Minibinder variants against a PilT protein domain protein from Thiomicrospira

Target sequence: MNYCDTNIILRYLLADNDELFARALAILEEKTVFVPNEVLAEVVYVLTKTYQVPKIDACKTLDLFCQKENVLLQDEKIVSLALNFFAEKNIDFVDALLCAASKSIGVQVFSFDKKLNKCVTQDW

Starting binder sequence: NRAKRRLKRLQISFEPFLVMFLMKVRQVLNSPKFSKKKLQEIFDRFKRISKIFKKSFKKIYKEL

Predicted structure:
Amino acid sequence: MNYCDTNIILRYLLADNDELFARALAILEEKTVFVPNEVLAEVVYVLTKTYQVPKIDACKTLDLFCQKENVLLQDEKIVSLALNFFAEKNIDFVDALLCAASKSIGVQVFSFDKKLNKCVTQDW
Amino acid sequence: NRAKRRLKRLQISFEPFLVMFLMKVRQVLNSPKFSKKKLQEIFDRFKRISKIFKKSFKKIYKEL
């Protein structure tokens, strides 16, 4: 199992260094890689907070990236739903993952955050 | 066929980059301090990245 770290994904998506982009593209074309939720969360944070990519654009590019057949995710349905929640709601991506887990697999979420609790209880 | 699958994978890999490129263009065009030079730099980078994709495409295409 090949794991993919945050920087590989960032150099590919941002394409801000030609050499690192080419190396990242080669890995992503030649290998099947696993991207855990913690890596996705870091990518979302860096894109939206460090590089100030609008949430809509970050969600679009990540949805396309996550749909690649050789990119394996922890849970495809949860990630897809979390990206939708993150784009539509005023919650951070980790909270979007929790809300998505509640909706997708019915886990209970305990939180003091009113926005997350609203997401969890809101009609589907 | 392996080569056909690699070509489709490469095509799909272009899409996330295109989203990010168009986002960068929008940011420059909507900036209060519009810079023709900054826009040109973004397009120059797009051209260089597109050449990387073109090289990969040609390499795989020869295997068809």
């Amino acid at each position: 199992m090949n794991y993919c770290d945050t920087n590989i994904i960032l150099r590919y998506l941002l394409a801000d260094n030609d050499e690192l982009f080419a190396r990242a593209l080669a890995i992503l074309e030649e290998k099947t890689v696993f991207v855990p939720n913690e890596v996705l969360a870091e990518v979302v944070y860096v894109l939206t907070k460090t590089y100030q990519v609008p949430k809509i654009d970050a969600c679009k590019t990540l949805d396309l990236f996550c749909q690649k057949e050789n990119v394996l995710l922890q849970d495809e349905k949860i990630v897809s739903l979390a990206l939708n929640f993150f784009a539509e709601k005023n919650i951070d991506f980790v909270d979007a993952l929790l809300c998505a887990a509640s909706k997708s697999i019915g886990v209970q979420v305990f939180s003091f955050d009113k926005k997350l609790n609203k997401c969890v209880t809101q009609d589907w | 066929n392996r080569a056909k699958r690699r070509l489709k994978r490469l095509q799909i890999s272009f899409e996330p980059f295109l989203v990010m490129f168009l986002m960068k263009v929008r940011q420059v065009l909507n900036s209060p301090k519009f810079s023709k030079k900054k826009l040109q730099e973004i397009f120059d980078r797009f051209k260089r990245i597109s050449k990387i994709f073109k090289k990969s495409f040609k390499k795989i295409y020869k295997e068809l």

All structures and binding outcomes here are computed predictions, not measurements.

1. The starting binder is the initial reference. F17R replaces a phenylalanine in its first helix that rests against A15, in a target loop. The calculation strongly disfavors the edit. No reliable complex emerges, perhaps because a charged side chain is a poor partner for this nonpolar spot.

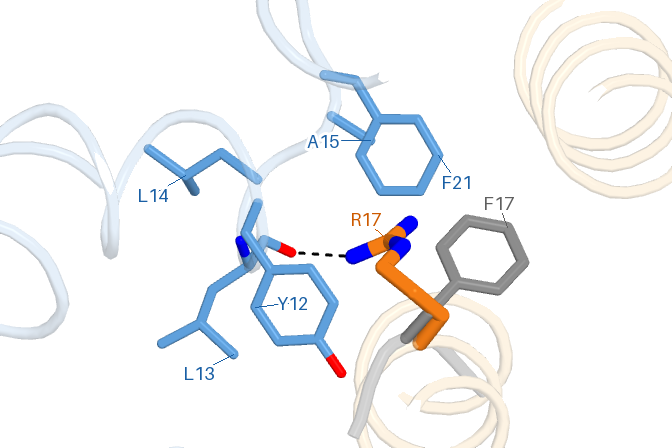
F17R beside target Y12, L13, L14, A15 and F21, with the old side chain gray, the new one orange and target residues blue. In every panel, a dashed line is a polar contact in that particular model; only those that persist from model to model count as bonds in the text.

2. R5K+L10K alters the first helix, where R5 has no lasting target contact and L10 lies against target L25 and E29, with a backbone hydrogen bond to the latter. The pair is predicted to diminish binding greatly. K5 grazes target E69, while K10 forms a salt bridge with E29 but loses L25 and the hydrogen bond. The ion pair may not repay those losses, though neither edit is isolated.

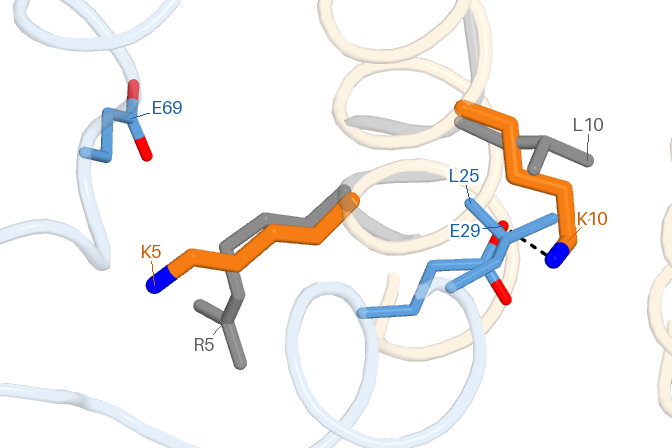
R5K+L10K with target L25, E29 and E69.

3. M23K+K24W changes neighbors in the first helix. M23 covers target V53, P54 and D57, and K24 hydrogen-bonds to the backbone of target L14. This variant is predicted to bind far more weakly, and cannot be placed with confidence. Either a charge against valine and proline or a bulky ring replacing the flexible donor could be responsible.

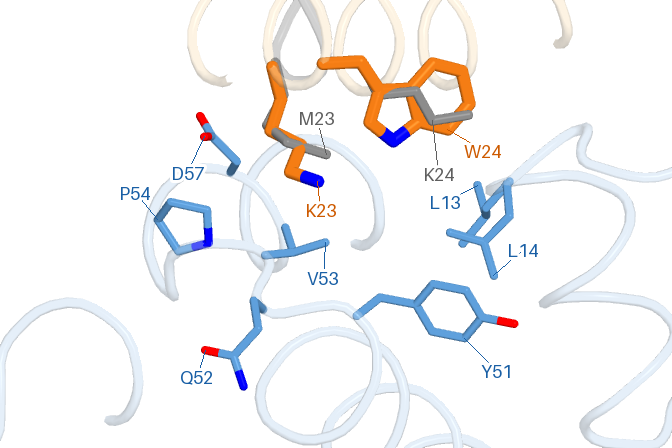
M23K+K24W with target L13, L14, Y51, Q52, V53, P54 and D57.

4. R26Y+F53L spans both helices. R26 forms a salt bridge with target D57, and F53, in the second helix, sits on target F21 and L25. The variant is heavily disfavored by the calculation. L53 keeps the same partners, whereas Y26 holds none. The missing salt bridge is a plausible cause, although the smaller leucine may also contribute.

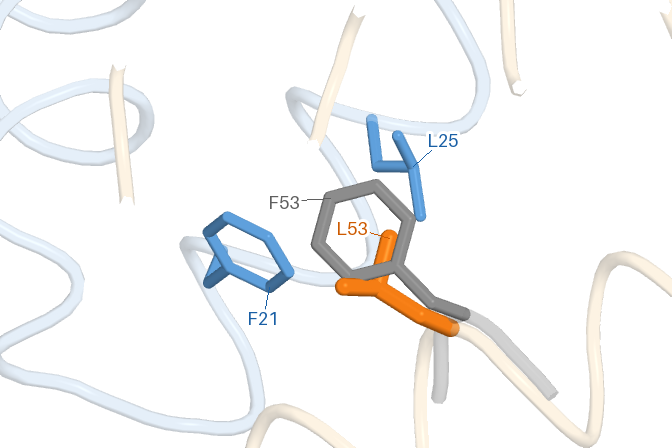
F53L with target F21 and L25.

5. R26L+R45I replaces two arginines with aliphatic residues. R26 pairs with target D57, while R45, in the second helix, touches target D16, hydrogen-bonds to its backbone and pairs with D18. Predicted binding is greatly diminished. The binding mode becomes uncertain, possibly because neither replacement can complement an aspartate.

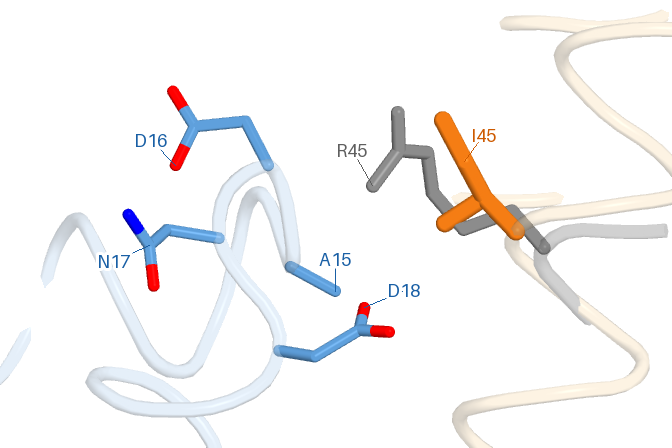
R45I with target A15, D16, N17 and D18.

6. L10F enlarges the binder leucine that meets target L25 and E29. The edit is predicted to diminish binding. F10 only brushes E29, and binder R9 stops packing against that residue, despite new contacts elsewhere. The rigid ring seems unable to reproduce leucine's fit in this arrangement.

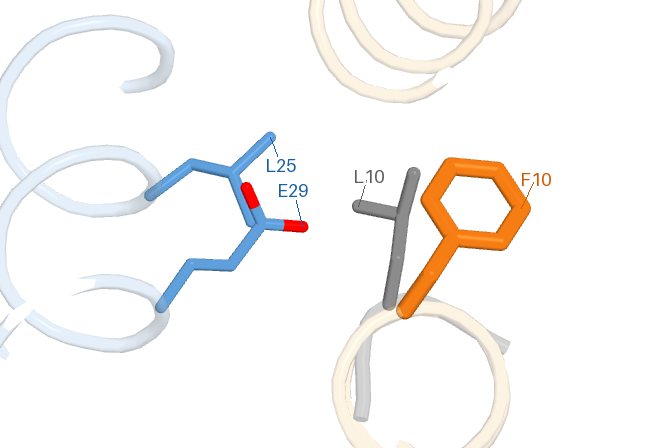
L10F with target L25 and E29.

7. R26N changes only the binder arginine paired with target D57. The variant is predicted to bind more weakly. Short, neutral N26 makes no persistent contact, and no other contact changes. Together with the tyrosine and leucine variants, this suggests that the position needs reach and positive charge.

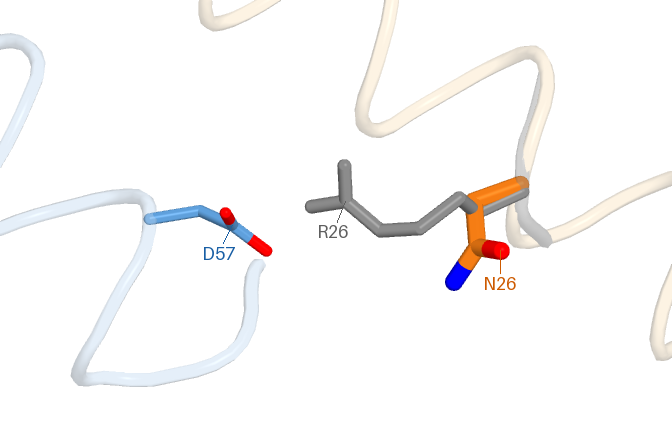
R26N with target D57.

8. R45Y+I52E modifies the second helix, where R45 engages target D16 and D18, and I52 rests on target F21 and A22. The calculation disfavors the combination. Y45 shifts to target L14 and A15 and hydrogen-bonds to the L13 backbone, while E52 lies against F21 and L25. A carboxylate on that nonpolar surface is probably costly, but binder R9 and L10 also lose contacts with target E29.

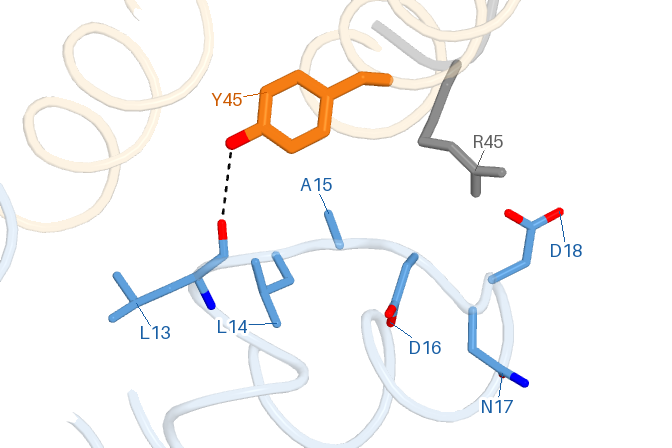
R45Y with target L13, L14, A15, D16, N17 and D18.

9. R9D+M20F alters the first helix. R9 pairs with target E69, touches E29 and N70, and hydrogen-bonds to the E29 backbone. M20 nestles among target L13, V53 and T61. Much weaker binding is predicted, with no dependable placement of the binder. Phenylalanine may be too rigid for the methionine's site, but its effect cannot be separated from the charge reversal.

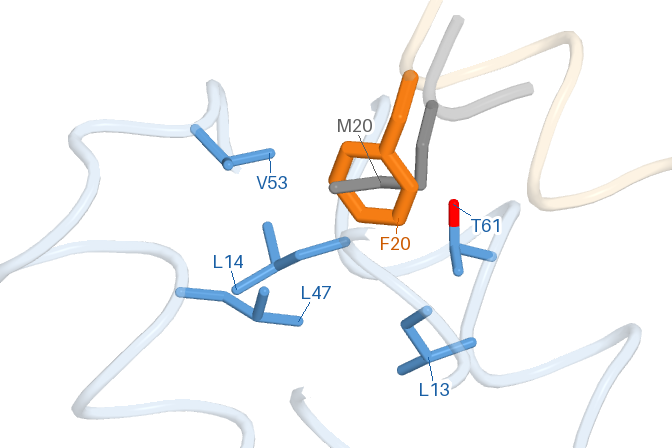
M20F with target L13, L14, L47, V53 and T61.

10. L10D+R48A replaces the binder leucine on target L25 and E29, along with a second-helix arginine that forms a salt bridge with target D18. The pair is predicted to diminish binding sharply. The modelled complex is unreliable, so the cause is uncertain: D10 could repel E29, and A48 cannot pair with D18.

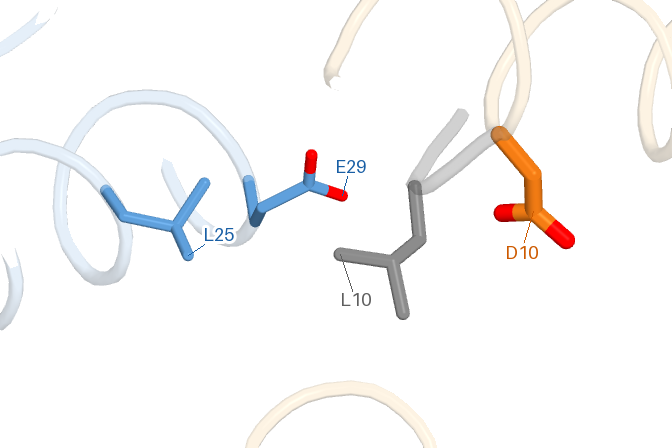
L10D with target L25 and E29.

11. K24R swaps one basic residue for another where the first helix hydrogen-bonds to the backbone of target L14. The edit is predicted to boost binding, and the variant becomes the reference. R24 retains the hydrogen bond and also lies against L14, which may reflect the longer reach and broader face of arginine. The improvement comes even though binder R45 loses its hydrogen bond to target D16 and its salt bridge with D18.

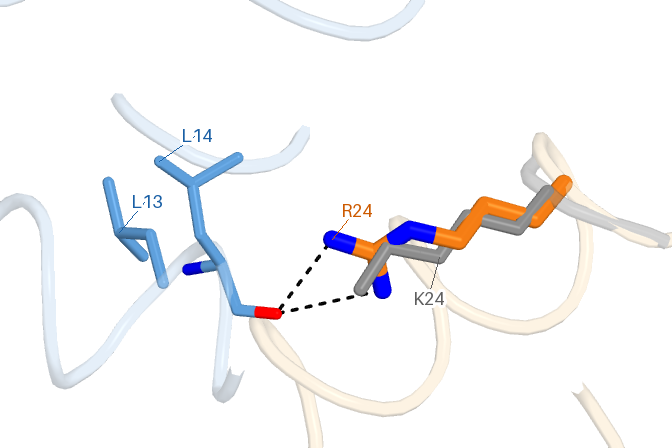
K24R with target L13 and L14.

12. R9D+I49T changes the binder arginine that engages target E29 and E69, and a second-helix isoleucine resting on target A15 and F21. Relative to the new reference, this variant is predicted to bind far more weakly. D9 sits close to the like-charged E69, T49 keeps only F21, and binder S13 loses its hydrogen bond to E29. Repulsion in this arrangement and reduced nonpolar coverage may both matter.

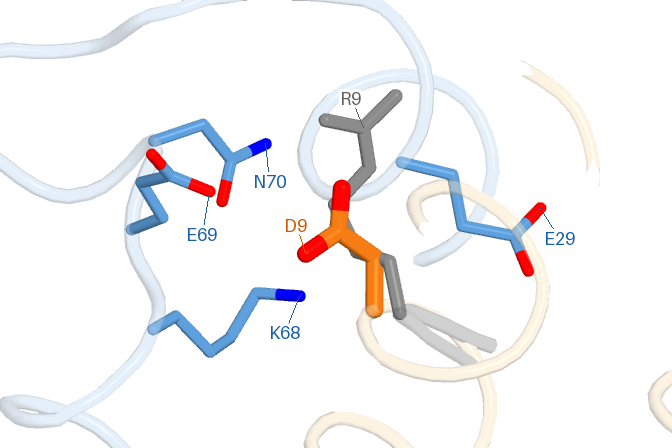
R9D with target E29, K68, E69 and N70.

13. R5A+E15T changes two peripheral residues of the first helix. R5 has no stable partner, and E15 just grazes target L64. The calculation disfavors the pair by a wide margin. A5 remains unengaged and T15 settles against L64, while binder L10 and S13 lose contacts with target E29. The local changes do not readily explain so large an effect.

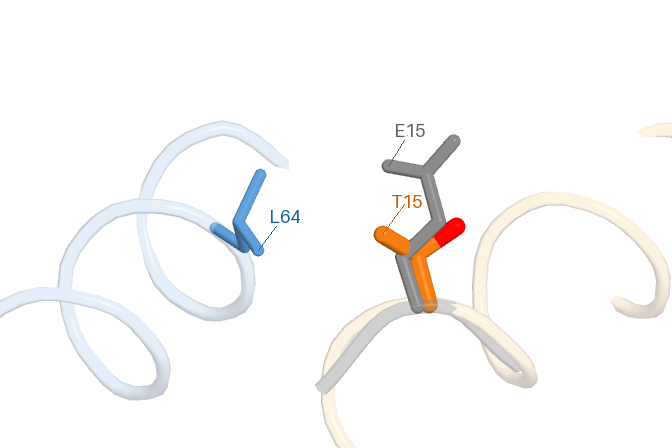
E15T with target L64.

14. F17A removes the binder ring that rests on target A15. Predicted binding is diminished. A17 no longer holds the target, and binder P16, M20 and R24 lose contacts with target T61, V53 and L14, respectively, although R9 and S13 gain some. Since arginine also fared poorly here, nonpolar bulk probably helps seat the first helix.

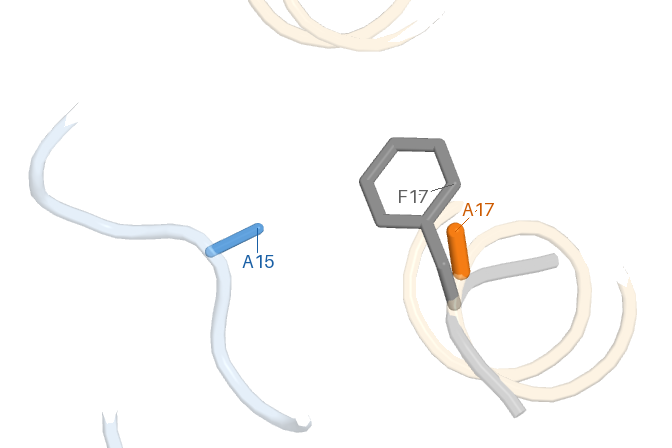
F17A with target A15.

15. R9D+P16I combines two first-helix edits. R9 engages target E29 and E69, while P16 touches target Y12 and L64 and makes a backbone hydrogen bond to T61. The variant is predicted to bind much more tightly and becomes the reference. I16 packs among target Y12, L13, L64 and F65. D9 now lies along target K68 and E69, with hydrogen bonds to K68 and the backbone of E69 and N70, and binder R5 gains a salt bridge with E69. Isoleucine likely fills the hydrophobic patch better and, unlike proline, allows regular helical hydrogen bonding. Because R9D appeared in two disfavored variants, its fit may depend on I16, but neither edit is tested alone.

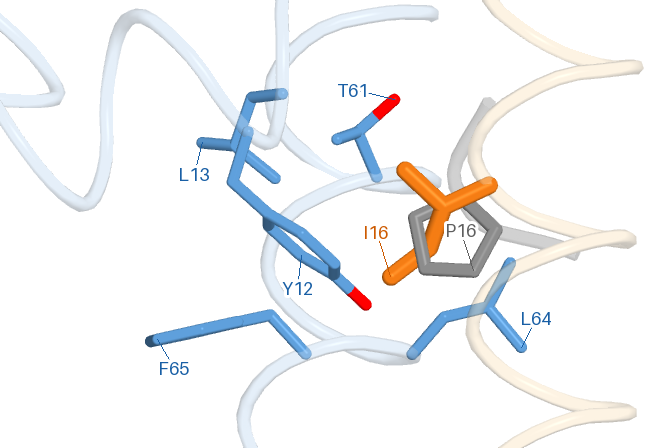
P16I with target Y12, L13, T61, L64 and F65.

16. R2H+L10F alters the start of the first helix. R2 has no steady partner, and L10 now contacts only target E29, through packing and a backbone hydrogen bond. Predicted binding is essentially unchanged, and the reference stays. Neither new residue engages the target, while binder D9 trades several loop contacts for a salt bridge with target K68. L10F may cost less than before because leucine no longer reaches target L25 in this reference.

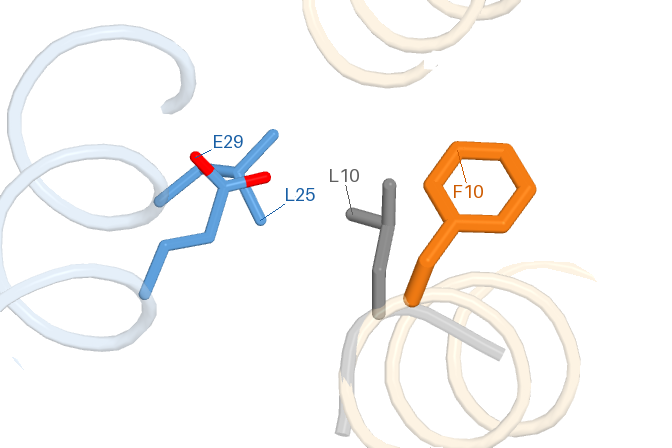
L10F with target L25 and E29.

17. R6E+E15D changes the first helix where R6 skims target E29 and E30, and E15 rests on target L64. The calculation shows no clear preference, so neither edit is kept. E6 and D15 only brush E29 and L64, respectively, and binder D9 gains a salt bridge with target K68. Both positions appear peripheral enough to tolerate these substitutions.

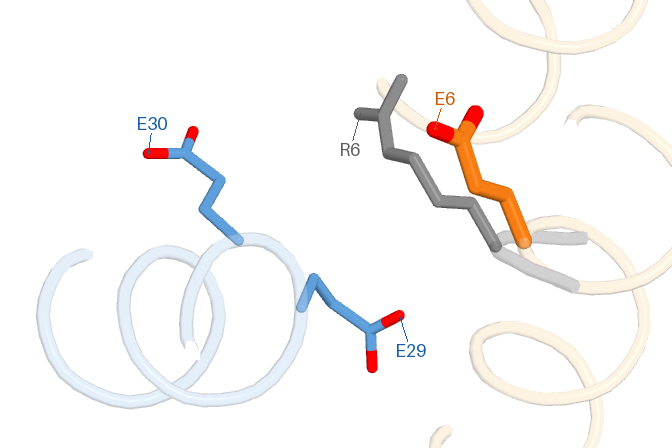
R6E with target E29 and E30.

18. R5K replaces the binder arginine that now touches and pairs with target E69. The variant is predicted to bind about as well as the reference, which is retained. K5 still touches E69 without the salt bridge, while binder D9 pairs with target K68. One exposed ion pair may offset the other, or both may contribute little.

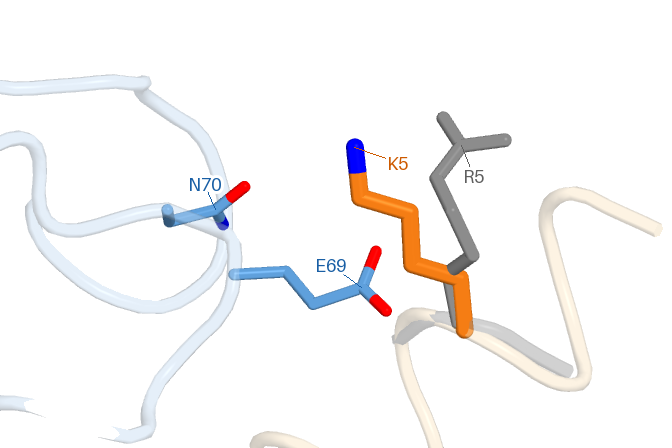
R5K with target E69 and N70.

The best design overall is variant 15, which carries R9D+P16I+K24R. It has a confidently modelled interface and is predicted to bind far more tightly than the starting binder.

Final binder sequence: NRAKRRLKDLQISFEIFLVMFLMRVRQVLNSPKFSKKKLQEIFDRFKRISKIFKKSFKKIYKEL

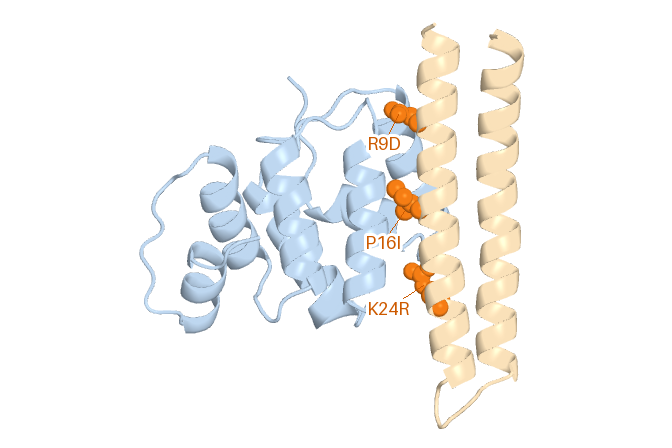
The final complex, with the target pale blue, the binder pale orange and side chains that differ from the start as orange spheres.

The predictions favor a first helix that presents a nonpolar face: isoleucine at binder position 16 against target Y12, L13, L64 and F65, phenylalanine at 17 on A15, and methionines at 20 and 23 around V53. In the second helix, binder I49, I52 and F53 cover target F21 and its neighbors. Apart from position 17, the evidence for these side chains comes from combined edits.

Around this core, the calculations favor arginine at binder position 24 for the target L14 backbone and at 26 for target D57. The preferred design also pairs binder R48 with target D18 and has binder S13 hydrogen-bonded to target Y12, E29 and K68. Aspartate at binder position 9 suits the target K68–N70 loop, but is favored only in designs containing I16. In that setting, binder positions 2, 5, 6, 10 and 15 tolerate the substitutions tried. The predictions argue against shrinking binder F17, neutralizing R26, or placing charged or polar side chains on the nonpolar face.